Biochemist: Which surface of the target, a bacterial glutaredoxin, does this antibody Fv cover?

The target sequence is MKDYKLFVGTVCPFCKKVENFMEEENIELEVVNINENREAMEELIEKGGKRQVPCLYHDGEYLYESDDIITFLKENK

The starting Fv is VH: QVQLQQSGPRLVRPSQTLSLTCAISGDSVTAKQLGWSWIRQSPSRGLEWLGRTIYNSRWYNDYAVSVKSRITVNPDTSRNQFTLQLNSVTPEDTALYYCARNDHDTDEFDIWGQGTLVTVSS VL: QSALTQPASVSGSPGQSITISCTGTSSLGEKIESVSWYQQHPDKAPKVLLYEVDLRASGVSSRFSGSKSGNTASLTISGLQAEDQADYHCSSVSAKLGHVFGGGTKLTVL

The predicted pose of the binder on its target:
């Protein structure tokens, strides 16, 4: 998906839940790991408002919570 | 105020199962964004994270590679607690065991139980 | 084998600054980017001081600061006080091992 980005962490079962859903539905988008990318971690805090993963950046917005992210991806597939 | 209260035996024989319980007050074991972990400490290995259970629509568990084949962490929503089961213990499992809440937003262990020294010996 | 290497001990005098290092052990094979620090007084559970290298946990004095250069993180304690005498542990996340801790550093205030 153009301009979408999923923020994830290394030890993150909720992130795996979203990534597994994306694989099952053949959804491709950029994935960045905040435990491996300081700039991504700082973006998440400064622009998203908190260091919580998973978080989906889409269209200028930061969407938290794995179930809400999955619902959004279903509706905008 | 959130508190974690540990209970369980302090002496376990080799080859048996180590079982510890952590009772939670001031929070729910199903609270969003909170993980419930077991960590142990010994002079030879220092602090060692063992595993975690966390609720988000269902239970997710993560275990350290070093104990993955022997460990289970179980939540108990009716008693608002979680347990450690470590099978087939040896004297190398002798340690001070802590339960801890990890704050998913910071991924840190911010509330700890009082610790339980468990000796594994004949 | 700690996944993170710390000096066994450090010492300092009241009012001085001291630094404790934490380096990713080479056999781990991963860069450390996310590093946390815990303080542990005798017979007490650890207490989180810093996370994400340099962010302070709630209520933690600004005397505690963190930095990272390459694969080595540092905790700096300025204006050293007797109450800072404790063990200090670094921690990180490893794709292979999960949450990992350093071996710990004993700080003595003389």
């Amino acid at each position: 998906m153009k301009d979408y980005k999923l923020f994830v962490g290394t030890v993150c079962p909720f992130c795996k839940k979203v990534e597994n859903f994306m694989e099952e539905e053949n959804i491709e988008l950029e994935v960045v790991n905040i435990n491996e990318n300081r700039e991504a971690m700082e973006e998440l805090i400064e622009k998203g408002g908190k260091r919580q993963v998973p978080c989906l950046y889409h269209d200028g917005e930061y969407l938290y919570e794995s179930d809400d992210i999955i619902t959004f991806l279903k509706e905008n597939k | 105020q959130v508190q974690l209260q540990q209970s369980g035996p302090r002496l376990v024989r080799p080859s048996q199962t180590l079982s510890l319980t952590c009772a939670i007050s001031g929070d729910s074991v199903t609270a969003k964004q909170l993980g419930w972990s077991w960590i142990r400490q010994s002079p030879s290995r220092g602090l060692e994270w063992l595993g975690r259970t966390i609720y988000n629509s269902r239970w997710y568990n993560d275990y350290a590679v070093s104990v993955k084949s022997r460990i289970t962490v179980n939540p108990d929503t009716s008693r608002n607690q979680f347990t450690l089961q470590l099978n087939s213990v040896t004297p190398e499992d002798t340690a001070l065991y802590y339960c801890a809440r990890n704050d998913h937003d910071t991924d840190e262990f911010d509330i700890w139980g009082q610790g339980t020294l468990v000796t594994v010996s004949s | 084998q700690s996944a993170l290497t710390q000096p066994a001990s450090v010492s300092g005098s009241p009012g001085q600054s001291i630094t404790i290092s934490c380096t990713g052990t080479s056999s781990l094979g991963e860069k450390i980017e996310s590093v946390s620090w815990y303080q542990q007084h005798p017979d007490k559970a650890p207490k989180v001081l810093l996370y994400e290298v340099d962010l302070r946990a709630s209520g933690v004095s600004s005397r505690f600061s963190g930095s990272k250069s390459g694969n080595t993180a540092s905790l700096t304690i300025s204006g050293l006080q007797a109450e800072d005498q404790a063990d200090y542990h670094c921690s990180s996340v490893s794709a292979k091992l999960g949450h990992v801790f350093g071996g710990g550093t004993k700080l003595t205030v003389l």

Structural biologist: It covers a largely nonpolar patch at Val11, Pro13 and Phe14, and polar ground including Asn35, Glu36, Arg38, Arg51, Gln52 and Glu65. I label binder residues heavy or light, numbered sequentially along each chain; unlabelled residues are the target's. All structures and outcomes here come from computation, not measurement.

Biochemist: What happens with heavy Asp105 to Asn plus heavy Thr106 to Leu? The aspartate makes a backbone hydrogen bond with Arg51, which the threonine only grazes.

Structural biologist: Computed binding goes up, and both substitutions carry forward. Heavy Asn105 rests against Gln52, heavy Leu106 has no lasting contact, and heavy Glu108 gains a salt bridge to Arg51. Removing a charge may let this acidic loop settle differently.

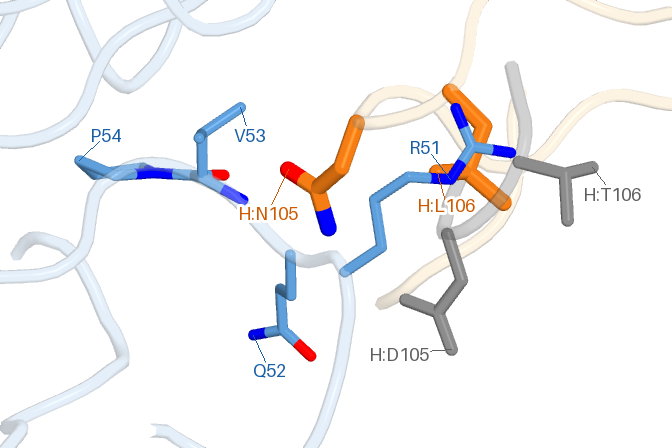
Heavy Asp105 to Asn and Thr106 to Leu beside target Arg51 and Gln52, with old side chains gray, new ones orange and target residues blue. Only one of the repeated predictions is pictured each time, with dashes for its possible hydrogen bonds; some don't hold up in repeat predictions, and the text doesn't count them.

Biochemist: Taking the best design so far as the baseline each time, what about light His99 to Phe, against Val11?

Structural biologist: Predicted affinity is essentially unchanged, so histidine stays. Phenylalanine also meets Val11, one ring apparently standing in for another.

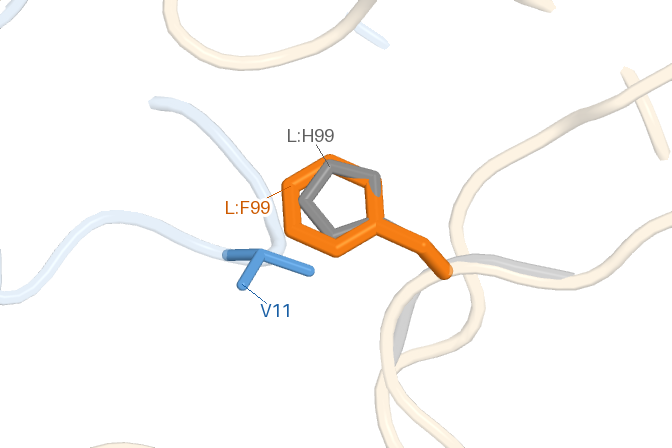
Light His99 to Phe beside target Val11.

Biochemist: And heavy Tyr60 to Asp with heavy His104 to Ile? The tyrosine lies against Phe14; the histidine has no consistent partner.

Structural biologist: The calculation strongly disfavors this mutant and cannot place it reliably. Putting a charge beside nonpolar Phe14 is plausibly costly, though either substitution could be responsible.

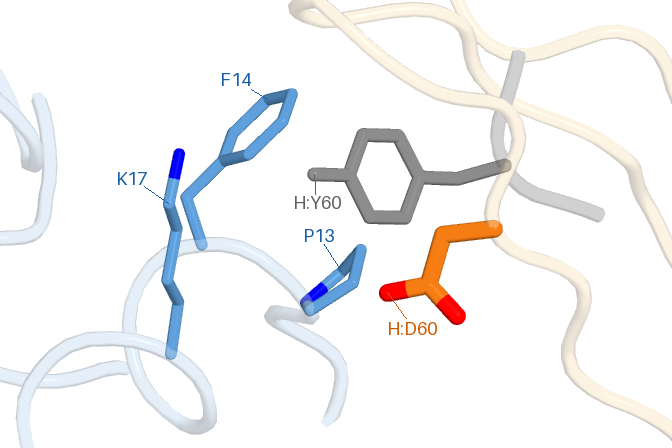
Heavy Tyr60 to Asp near target Pro13, Phe14 and Lys17.

Biochemist: Heavy Gln33 touches Gln52 and hydrogen-bonds to Glu65, while heavy Arg58 has no stable contact. How do heavy Gln33 to Tyr and heavy Arg58 to Gln fare?

Structural biologist: Predicted affinity increases greatly, and both are kept. Heavy Tyr33 reaches Phe14 and hydrogen-bonds to Gln52 and Glu65, while heavy His104 gains contact with Cys12 and a hydrogen bond to the Val53 backbone. A ring with a polar tip seems suited to this mixed surface. Heavy Gln58 stays unengaged, but I cannot exclude a contribution.

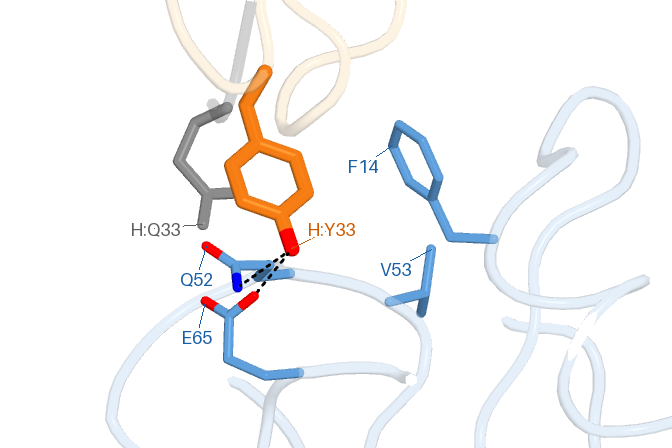
Heavy Gln33 to Tyr among target Phe14, Gln52 and Glu65.

Biochemist: What about light Glu33 to Asp, where the glutamate leans on Glu36?

Structural biologist: Computed binding goes down sharply. The aspartate still touches Glu36, with their negative charges close together. The shorter side chain probably has less freedom to escape repulsion.

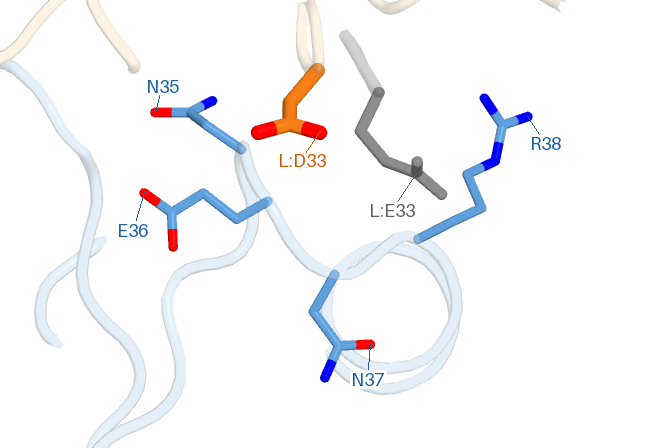
Light Glu33 to Asp near target Asn35, Glu36 and Arg38.

Biochemist: Heavy Leu106 now just brushes Arg51. What does heavy Leu106 to Thr do?

Structural biologist: Restoring threonine is computed to be favorable, giving the best design so far. It too only brushes Arg51, so contacts don't explain the gain.

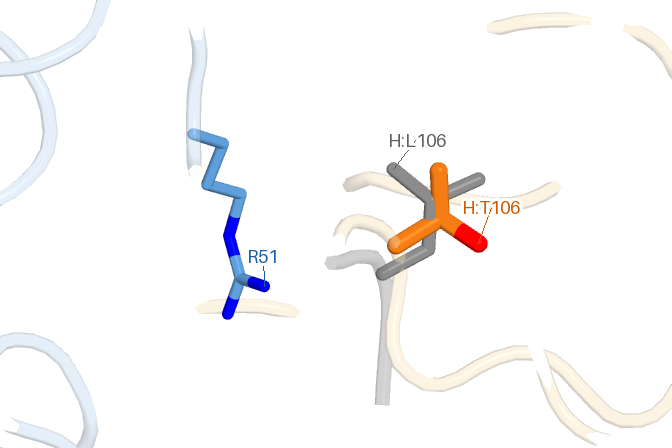
Heavy Leu106 to Thr beside target Arg51.

Biochemist: How about heavy Tyr33 to Phe with heavy Asn105 to Phe? Both existing residues hydrogen-bond to Gln52, and the tyrosine also to Glu65.

Structural biologist: Predicted affinity decreases steeply, and no trustworthy binding arrangement emerges. Phenylalanine cannot supply those side-chain hydrogen bonds, a likely cause, though the two effects are inseparable here.

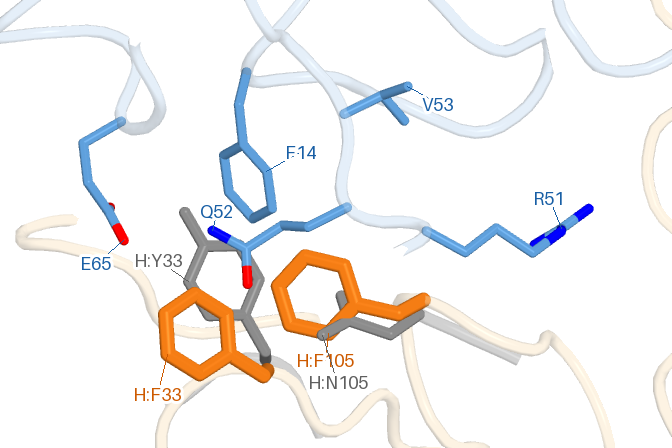
Heavy Tyr33 to Phe and Asn105 to Phe, overlaid on the earlier pose near target Phe14, Gln52 and Glu65.

Biochemist: And heavy Tyr60 to Arg, where the ring covers Pro13 and Phe14?

Structural biologist: That is computed to be highly unfavorable. Arginine reaches both residues, but a flexible, charged chain probably matches their nonpolar rings poorly. Heavy Asn105 also loses its hydrogen bond to Gln52.

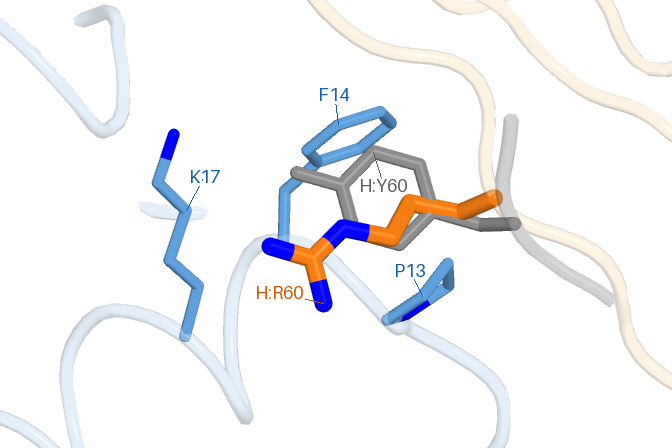
Heavy Tyr60 to Arg beside target Pro13 and Phe14.

Biochemist: Heavy Asn105 bonds with Arg51 and Gln52, and light Glu33 lies along Asn35 through Arg38. What of heavy Asn105 to Glu with light Glu33 to Gln?

Structural biologist: Computed binding goes far down. Heavy Glu105 touches Lys50 instead, and light Gln33 keeps only Glu36. The lost hydrogen bonds may matter, but neither substitution is isolated.

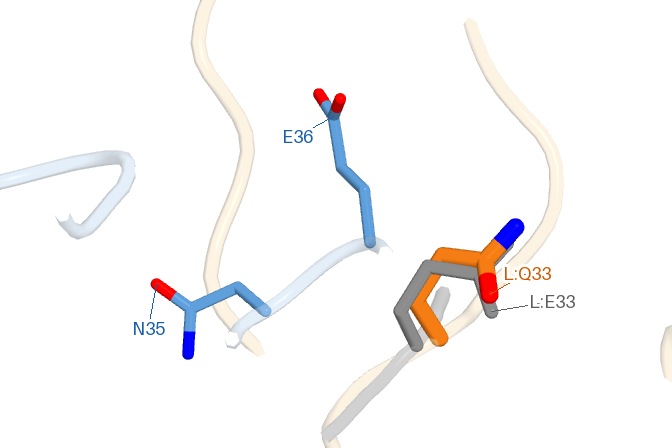
Light Glu33 to Gln near target Asn35 and Glu36.

Biochemist: What about heavy Thr106 to Ser with light Gly98 to Tyr? The threonine skims Arg51, the glycine Thr10 and Val11.

Structural biologist: The pair is heavily disfavored by the calculation. Serine still skims Arg51, while tyrosine presses on Val11, which heavy Trp49 and heavy Asp62 no longer touch. Light Glu30 also approaches the like-charged Glu36. The bulky ring may be displacing its neighbors.

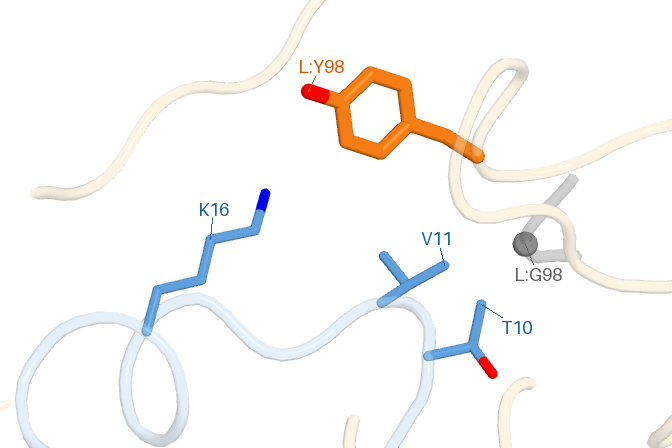
Light Gly98 to Tyr beside target Thr10 and Val11.

Biochemist: And heavy Tyr33 to Asn with heavy Asn56 to Tyr, both at positions touching Phe14?

Structural biologist: There is a large decrease in predicted affinity, with no dependable placement. Asparagine may be too short to span Phe14, Gln52 and Glu65, and the added tyrosine may crowd its site.

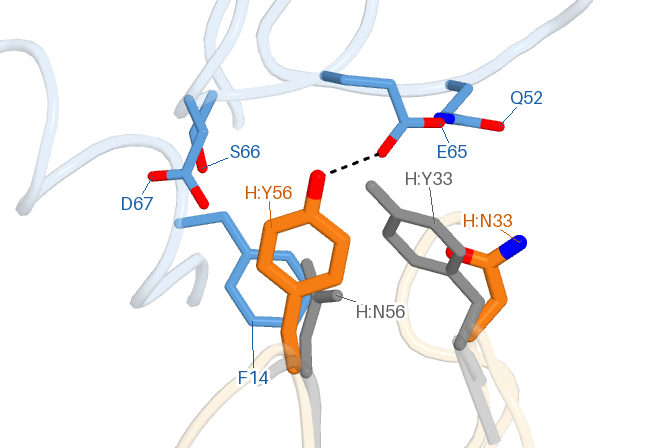
Heavy Tyr33 to Asn and Asn56 to Tyr near target Phe14, Gln52 and Glu65.

Biochemist: How does heavy Asn56 to Asp, against Phe14, fare alongside heavy Asn105 to His, against Arg51 and Gln52?

Structural biologist: Computed binding drops markedly. Yet histidine preserves the hydrogen bonds, and aspartate keeps Phe14 while adding a salt bridge to Lys17. These local contacts don't explain it, though the heavy chain's lost contacts with Val11 might contribute.

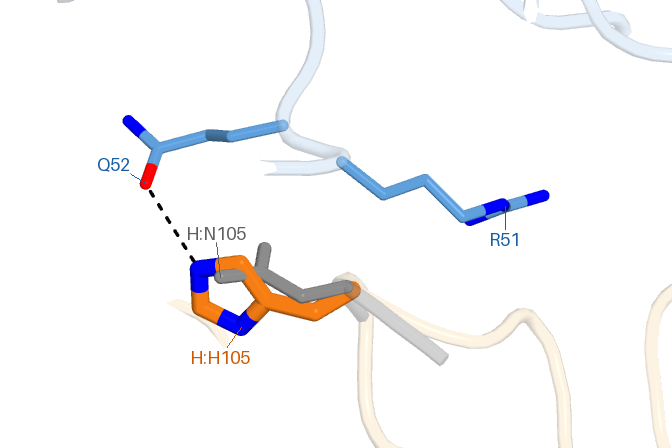
Heavy Asn105 to His beside target Arg51 and Gln52.

Biochemist: What about light Glu33 to Asn with light Gly98 to Val? The glutamate follows Asn35 through Arg38; the glycine hardly reaches Thr10 and Val11.

Structural biologist: Predicted affinity holds about level, and neither is kept. Asparagine retains Asn35 and Glu36, while valine meets Val11 as heavy-chain contacts there disappear. Gains and losses may cancel.

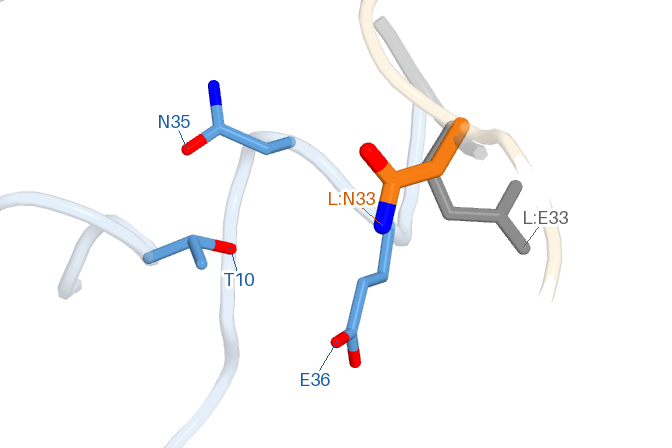
Light Glu33 to Asn near target Asn35 and Glu36.

Biochemist: And light His99 to Phe in the present background, with histidine still against Val11?

Structural biologist: This time the calculation favors it, and it carries forward. Phenylalanine keeps the Val11 contact, and light Ser34 picks up Asn35. A more hydrophobic ring may suit valine, but the earlier neutral result suggests that the benefit depends on the surrounding interface.

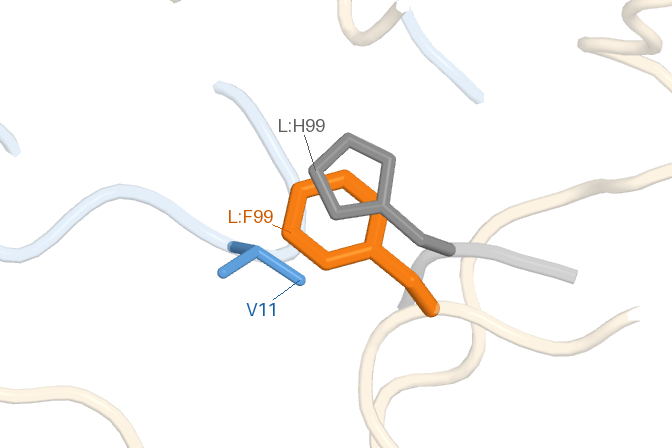
Light His99 to Phe next to target Val11.

Biochemist: What of heavy Arg52 to Lys with light Val93 to Ile? The arginine grazes Val11 and Pro13; the valine nestles among Thr10, Val11 and Asn35.

Structural biologist: Computed binding goes down. Lysine contacts Val11, whereas isoleucine loses it and keeps Thr10 and Asn35. Isoleucine may fit less neatly, although lysine could share the blame.

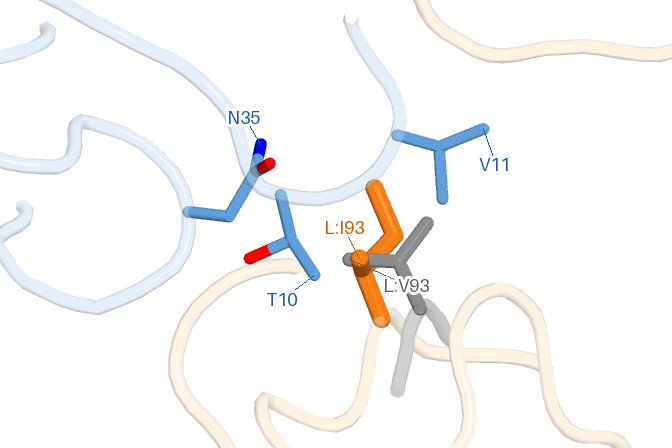
Light Val93 to Ile among target Thr10, Val11 and Asn35.

Biochemist: Heavy His104 touches Cys12 and Phe14 and hydrogen-bonds to the Val53 backbone. What does heavy His104 to Tyr do?

Structural biologist: It is computed to be unfavorable. Tyrosine retains Phe14 and the hydrogen bond but loses Cys12, suggesting that the smaller ring fits better.

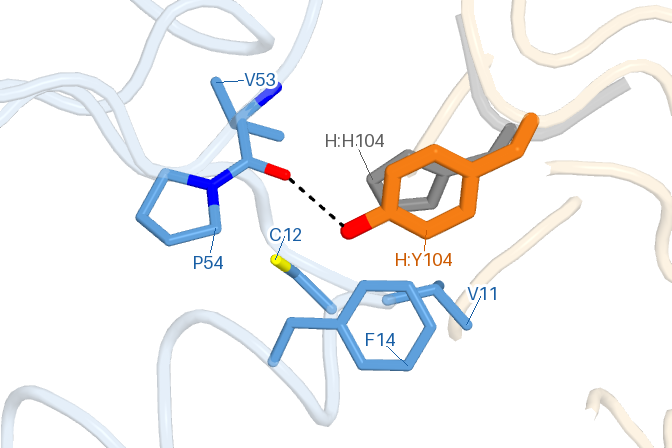
Heavy His104 to Tyr near target Cys12, Phe14 and Val53.

Biochemist: Which design comes out best overall?

Structural biologist: The one combining heavy Gln33 to Tyr, heavy Arg58 to Gln, heavy Asp105 to Asn and light His99 to Phe. Its predicted binding is far better than the starting design's, with a confidently modelled interface.

Its sequence is VH: QVQLQQSGPRLVRPSQTLSLTCAISGDSVTAKYLGWSWIRQSPSRGLEWLGRTIYNSQWYNDYAVSVKSRITVNPDTSRNQFTLQLNSVTPEDTALYYCARNDHNTDEFDIWGQGTLVTVSS VL: QSALTQPASVSGSPGQSITISCTGTSSLGEKIESVSWYQQHPDKAPKVLLYEVDLRASGVSSRFSGSKSGNTASLTISGLQAEDQADYHCSSVSAKLGFVFGGGTKLTVL

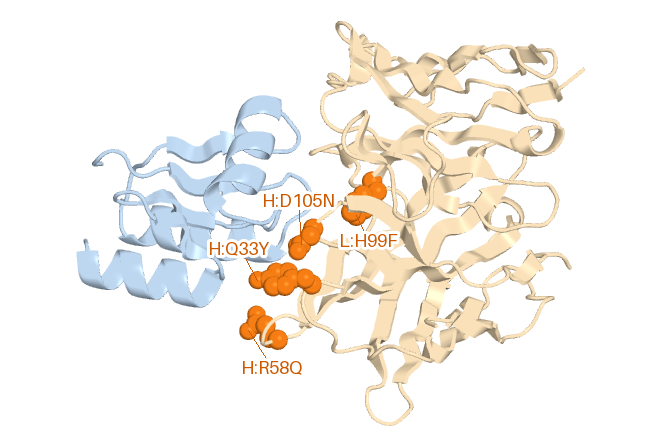
The final complex, with the target pale blue, the binder pale orange and side chains that differ from the start as orange spheres.

Biochemist: So what does this target want from a binder?

Structural biologist: The predictions favor rings around its nonpolar patch: heavy Tyr60 over Pro13 and Phe14, compact heavy His104 by Cys12 and, in this background, light Phe99 on Val11, which light Val93 also touches. Heavy Tyr33 links that patch to Gln52 and Glu65 through its hydroxyl, and neutral, polar heavy Asn105 engages Arg51 and Gln52. Light Glu52 and light Asp54 form salt bridges with Arg51 and Arg38 respectively, though no mutant tests them.

The predictions disfavor charge at heavy position 60, a larger ring at heavy 104 and a short acid at light 33, beside Glu36. Less certainly, since the evidence comes from paired substitutions, they discourage bulky aromatics at light 98 and removing the hydrogen-bonding groups at heavy 33 and 105.